The target was a bacterial Activator of Hsp90 ATPase homologue 1/2-like C-terminal domain-containing protein, with the sequence: MKQHFDIFIRAPRQRVWATMLEAPTYEQWTSAFCEGSRFEGSWDPGARIRFLDPAGHGMVSEIAEHRPAEFVSIRHLGFIENGKEDTTSEAVRAWAPCYENYTFTEEAGGTRVNVVIDSFTGYEAMMADTWPRALASLKSLCERTN

The starting antibody Fv, numbered sequentially along each chain, was: VH: QVQLQESGPGLVKPSETLSLTCTVSGFPVGTANGHWVRQAPGKGLEWLGVILPTGVTIYNTPFTSRLTISVDTSKNQFSLKLSSVTAADTAVYYCARSIKGALAHWGQGTLVTVSS VL: EIVLTQSPDFQSVTPKEKVTITCRASQSVFFKLHWYQQKPDQSPKLLIKHAKTLDSGIPSRFSGSGSGTDFTLTINSLEAEDAATYYCQQNYFGMFTFGQGTKLEIK

Here is the predicted structure of the unmutated complex.
């Protein structure tokens, strides 16, 4: 159920954390999961946030914890389908809530990003294949000089 | 006007490297998701891989050890290298650009034959 | 990996008929499924994106439906020019796959 991923990025924690969460760069590094993926909402603790594909489908979530440049915890609450949130159906209750957690640790010369996720049944292999590519995209964005 | 055009040798010997280039116009190649797709004679479409604007590549599982996709922003091109080819790699090769996950723009395709 | 299985593999059809082609995914791809038409010796052409949305310039006789694992391409009142091979494609988790294709021929 839980899967772990990590990457070392040659950039300060503040830059890595900001690149991950800012809308333009968020959309770029998450395109490894889905081209056109985006979010609507706030990263503030307790805030509702929606993670959406180009057709407006995705997940409704809340920010369980956010310590800037240190730790971000996303608590996924349900699905969004055709603009409608579903946090209560039997299909959702079978897996929600689940967490997507990011830890940013200062190491010599850069930042270690650790990701811990609750994976959906049947999607573990796809997650294991895709997360390293998404994190490699984040690394590329953070280490780019322009 | 968006255009993609494949170029490269039409004949490649077994065990050698197949090398193709896609020249694009109408958009900067560095902003695009650039794909390679092939079709063996009489067969269906087979996705090979994509290069993202970040420079990260995603390859279809059977090709991970043989496939390299790269980009040259100065020439507005992206390229395919497929090593250690066999007769099974004979196909029409297409380059394509996706928009929100749909392959919206395609080159005209180029036949590559792998033969002694 | 997500396998897309189309039905039928081949269908001989009469002009003006309503034609239905199905695509079944081995796992949910939500709405990340797209349809293409390929005529002989031509590149594939995008028809339907995100399960249901017609691409620009595509005739309204084409429509798409479905979500999750089961998807349908419908051609209302088939025209002779619609004789082609049709493919579904998914892009869930960045890995693209195509269905095996459905060939339509005119009787």

All structures and changes in binding described here were computed, and none was measured.

The first variant carried light-chain Phe31→Thr, in CDR-L1, and was predicted to weaken binding. The phenylalanine had rested against target His57 and Glu81, whereas the variant could not be placed reliably on the target. A polar, β-branched side chain may have been a poor match for this spot, and Phe31 stayed.

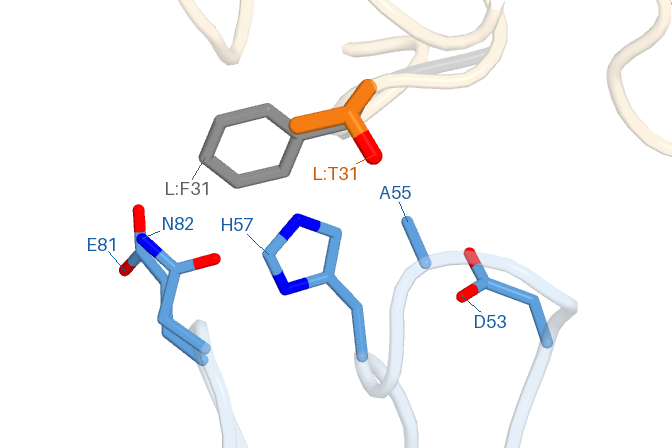
Light-chain Phe31→Thr is shown near target His57 and Glu81, with the old side chain in gray, the new one in orange and target residues in blue. In every panel, a dashed line is a polar contact in that particular model; the discussion ignores those that don't recur across predictions.

Light-chain Phe93→Asp, in CDR-L3, also weakened predicted binding and was set aside. Phe93 had nestled against target Phe33, Met126 and Met127, its main chain hydrogen-bonded to that of Phe33. No dependable complex emerged with aspartate, probably because a carboxylate is costly to strip of water and bury among hydrophobic side chains.

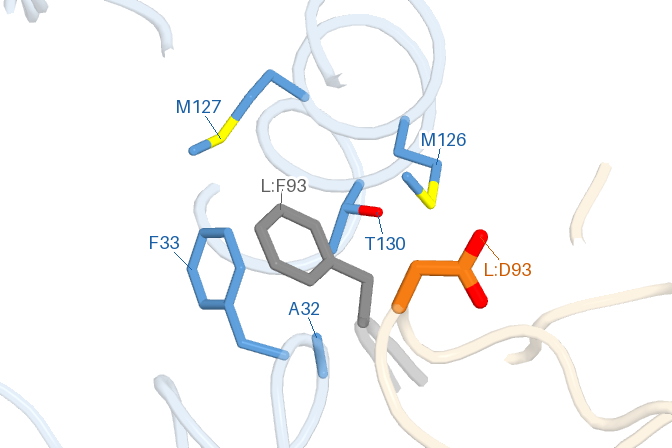
Light-chain Phe93→Asp is overlaid on the earlier pose, beside target Phe33, Met126 and Met127.

Heavy-chain Val56→Leu in CDR-H2 and Ser98→Gly in CDR-H3 were made together and were predicted to weaken binding. Val56 had lain against target Arg133, Ala136 and Ser137 on a helix, while Ser98 had hydrogen-bonded to target Glu35. The variant's binding mode was uncertain. Leucine may have crowded the helix, or the missing hydroxyl may have mattered, but the effects could not be separated. Neither mutation was kept.

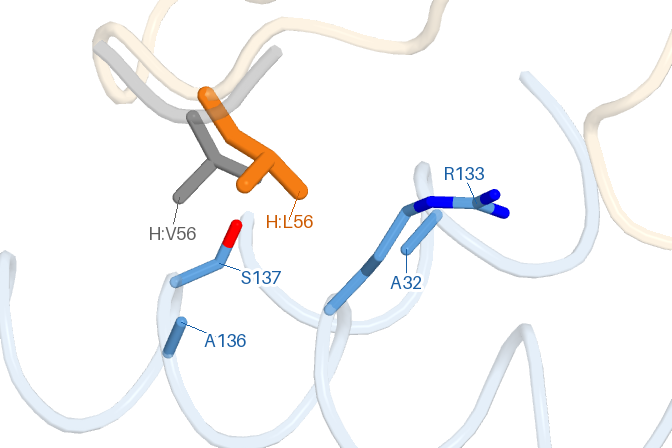
Heavy-chain Val56→Leu is shown with target Arg133, Ala136 and Ser137.

Light-chain Met95→Arg, in CDR-L3, was predicted to strengthen binding greatly. Methionine had only grazed target Arg133, but arginine formed a salt bridge with target Asp129. It also brought a positive charge close to Arg133, so the attraction to the carboxylate apparently outweighed any repulsion. This variant became the working design.

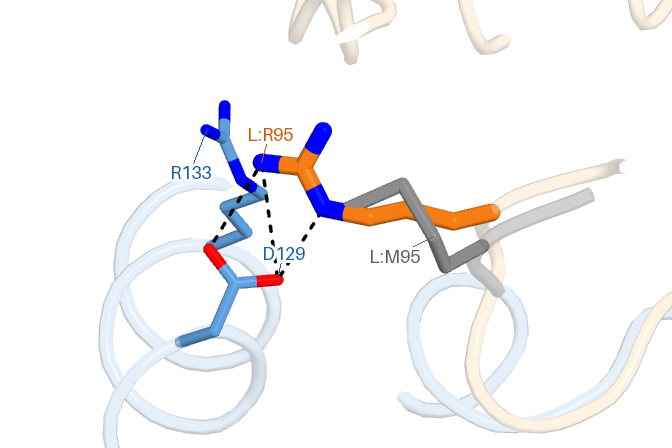
Light-chain Met95→Arg is shown with target Asp129 and Arg133.

Combining heavy-chain Lys100→Leu, in CDR-H3, with light-chain Arg95→Pro sharply weakened predicted binding. Lys100 had leaned on target Pro54 and made a backbone hydrogen bond with target Glu35, and Arg95 had paired with target Asp129. The variant found no convincing position on the target. Proline could not supply the salt bridge and may have distorted CDR-L3, although the leucine may also have contributed. The working design was unchanged.

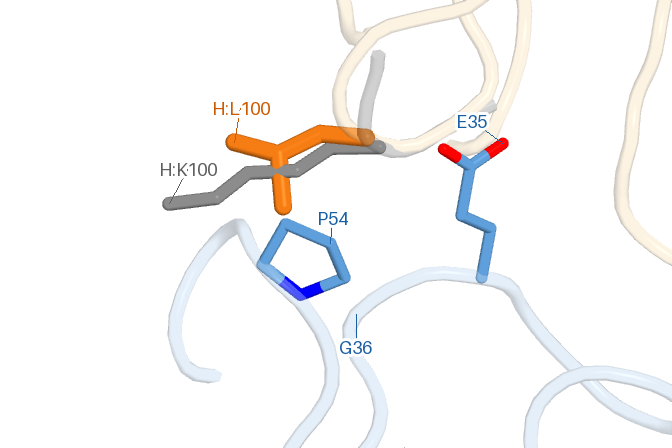
Heavy-chain Lys100→Leu is superimposed on the earlier pose, near target Glu35 and Pro54.

Heavy-chain Pro53→Val, in CDR-H2, was predicted to strengthen binding. Valine preserved the backbone hydrogen bond with target Arg144 and added packing against target Gln28, while heavy-chain Asn33 lost its packing against target Glu35. The benefit may have come from the new contact or from freeing the backbone of the proline ring. Val53 joined the working design.

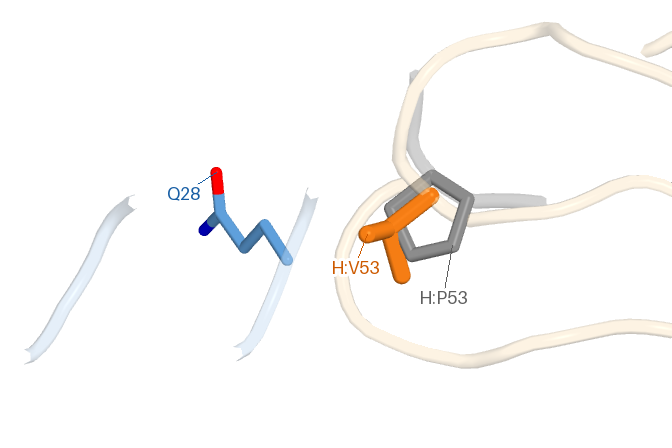
Heavy-chain Pro53→Val is shown beside target Gln28.

In the same loop, heavy-chain Gly55→Glu left predicted binding essentially unchanged. Like glycine, glutamate merely brushed target Arg144, and heavy-chain Thr54 lost a backbone hydrogen bond with that arginine. Placing opposite charges near each other was not enough to produce a salt bridge, and Gly55 was retained.

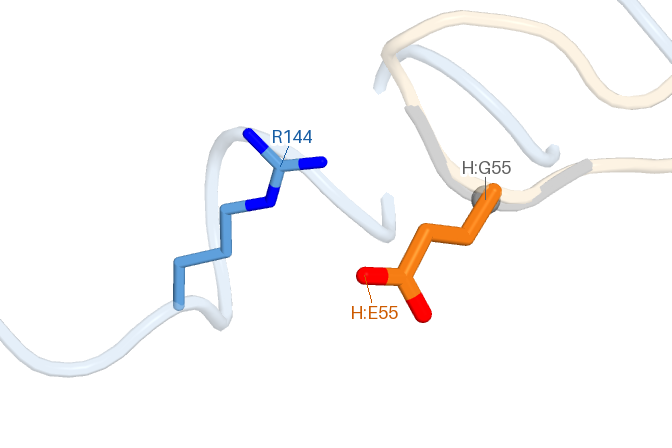
Heavy-chain Gly55→Glu is shown beside target Arg144.

The next variant, light-chain Arg95→Leu, was predicted to weaken binding. Leucine gave up the salt bridge with target Asp129 and made only glancing contact with target Arg133. Removing the neighboring like charge seemingly did not repay the lost attraction, so arginine stayed.

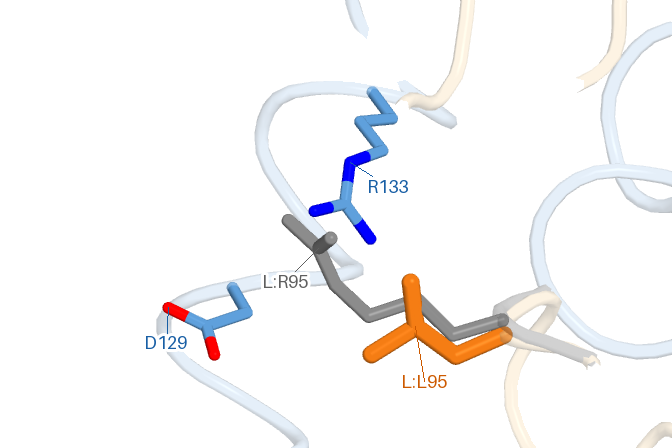
Light-chain Arg95→Leu is shown with target Asp129 and Arg133.

With light-chain Tyr92→Asn, in CDR-L3, predicted binding strengthened. Tyrosine had packed against target Tyr123 and Met126, whereas asparagine scarcely reached target Phe33. Other light-chain residues gained contacts, however: Gln27 now met target Met126, and Phe93 packed against target Phe33 and Tyr123, although His50 lost its contact with target Ala55. Removing the bulky ring may have let its neighbors settle more closely onto the target. Asn92 was carried forward.

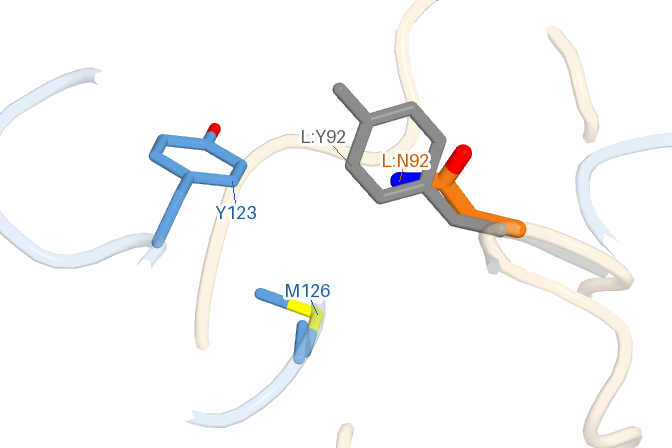
Light-chain Tyr92→Asn is shown with target Tyr123 and Met126.

Light-chain Lys32→Tyr in CDR-L1, together with His50→Met in CDR-L2, was predicted to weaken binding greatly. In the working design, Lys32 had touched target Cys34 and His50 had touched target Pro54, both in loops. The variant gave no trustworthy arrangement of the complex. Tyrosine may have been too bulky, or methionine a poor substitute for the flat histidine ring, but neither mutation was tested alone. Both were dropped.

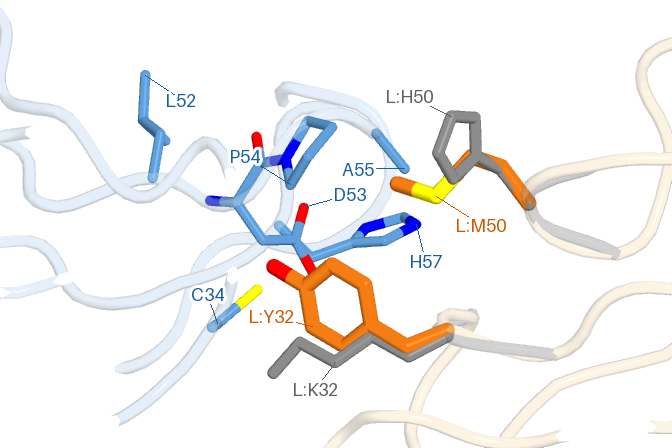
Light-chain Lys32→Tyr and His50→Met are overlaid on the earlier pose, near target Cys34, Asp53 and Pro54.

Light-chain Phe31→Asn and Gly94→Trp together caused a large drop in predicted binding and were not kept. Phe31 had contacted target His57, while Gly94, in CDR-L3, had shared a main-chain hydrogen bond with target Phe33. The variant's placement was unresolved. Such a close approach of backbones plausibly left no room for tryptophan, though the polar asparagine could have shared the blame.

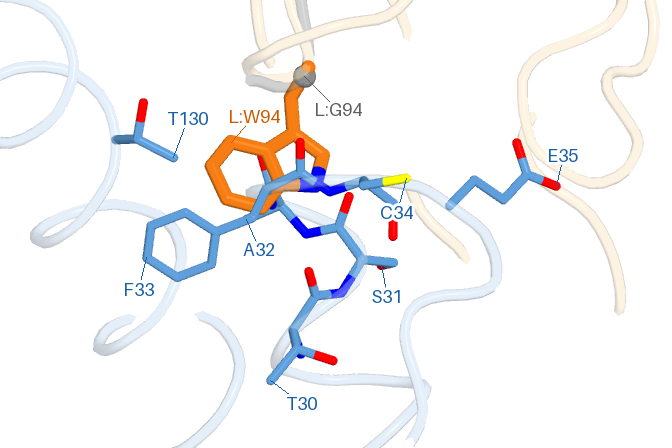
Light-chain Gly94→Trp is superimposed on the earlier pose, among target Ala32, Phe33, Cys34 and Thr130.

Light-chain Arg95→Tyr was predicted to weaken binding. Tyrosine hydrogen-bonded to target Asp129 and Arg133 and also packed against the latter, but it could not form the salt bridge. Taken with the methionine and leucine results, this suggested that charge pairing with Asp129 was worth more than neutral contacts here. The working design kept Arg95.

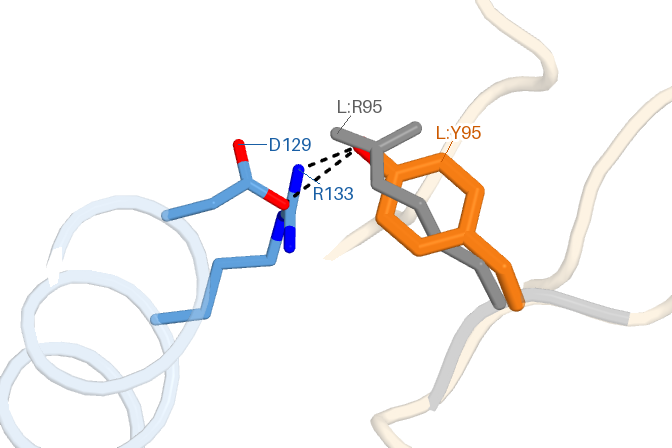
Light-chain Arg95→Tyr is shown with target Asp129 and Arg133.

Light-chain Phe31→Ala and Phe93→Met, made together, were predicted to strengthen binding. Alanine still contacted target His57, so that contact did not require a ring. Methionine preserved the main-chain hydrogen bond with target Phe33 and the packing against target Phe33, Met126, Met127 and Thr130, while losing contact with Tyr123 and a backbone hydrogen bond with Arg133. Its flexible, nonpolar chain may have fitted the patch more comfortably, but the contacts did not explain the gain, and neither mutation could be credited alone. Both entered the working design.

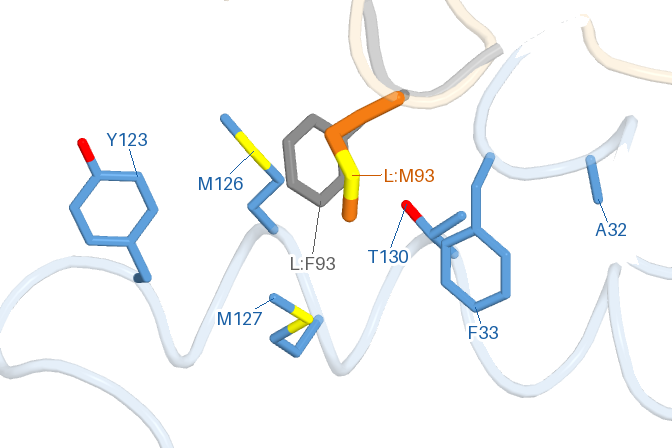
Light-chain Phe93→Met is shown with target Phe33, Tyr123, Met126, Met127 and Thr130.

Heavy-chain Gly101→Pro, in CDR-H3, severely weakened predicted binding. Glycine had made a backbone hydrogen bond with target Glu35, and no reliable binding geometry was found for the variant. Proline's missing amide hydrogen and restricted backbone angles could each have disrupted that interaction. Gly101 was retained.

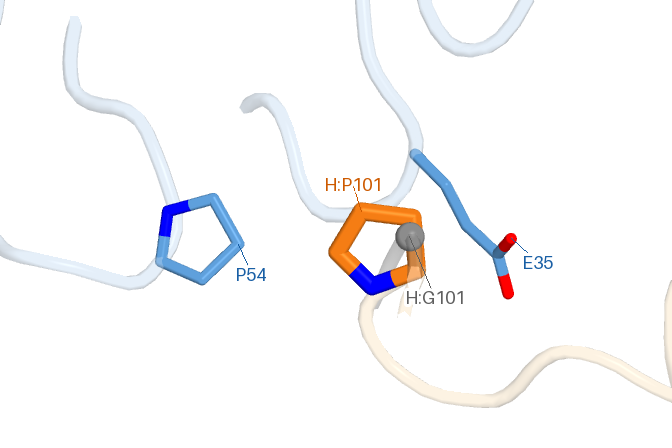
Heavy-chain Gly101→Pro is overlaid on the earlier pose, near target Glu35 and Pro54.

The best design overall combined heavy-chain Pro53→Val with light-chain Phe31→Ala, Tyr92→Asn, Phe93→Met and Met95→Arg. Its interface was modelled with confidence, and it was predicted to bind far more strongly than the starting antibody.

Its sequence was: VH: QVQLQESGPGLVKPSETLSLTCTVSGFPVGTANGHWVRQAPGKGLEWLGVILVTGVTIYNTPFTSRLTISVDTSKNQFSLKLSSVTAADTAVYYCARSIKGALAHWGQGTLVTVSS VL: EIVLTQSPDFQSVTPKEKVTITCRASQSVFAKLHWYQQKPDQSPKLLIKHAKTLDSGIPSRFSGSGSGTDFTLTINSLEAEDAATYYCQQNNMGRFTFGQGTKLEIK

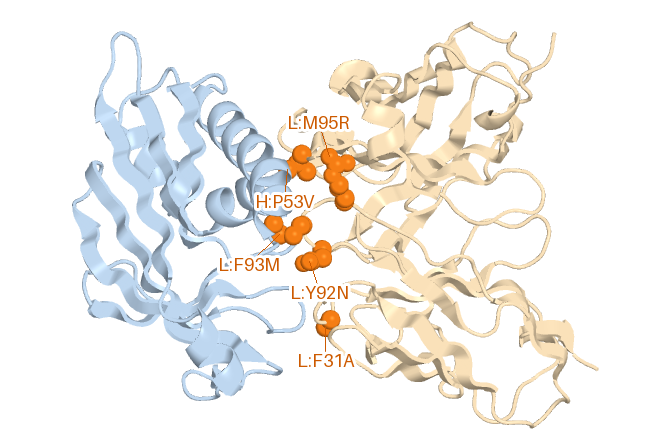
The final complex is shown with the target in pale blue, the antibody in pale orange and the side chains that differ from the start as orange spheres.

For this target, the predictions favored a light-chain CDR-L3 with arginine at position 95 to pair with target Asp129, a hydrophobic side chain at 93 to cover target Phe33, Met126 and Met127, and glycine at 94 beside the target backbone. They preferred asparagine to tyrosine at light-chain 92 and valine to proline at heavy-chain 53, and favored alanine at light-chain 31 when paired with Met93. Elsewhere in the modelled interface, heavy-chain Asn33, Ser98, Lys100 and Gly101 hydrogen-bonded to target Glu35, the β-branched heavy-chain Thr54, Val56 and Ile58 lay along the helical surface bearing target Arg133 and Ser137, and light-chain Lys32 and His50 met the target's loops.

The predictions argued against threonine at light-chain 31, aspartate at 93, neutral replacements at 95 and proline at heavy-chain 101. On the less direct evidence of paired mutations, they also discouraged added bulk at light-chain 94 or heavy-chain 56, and the replacement of heavy-chain Ser98 and Lys100 or light-chain Lys32 and His50.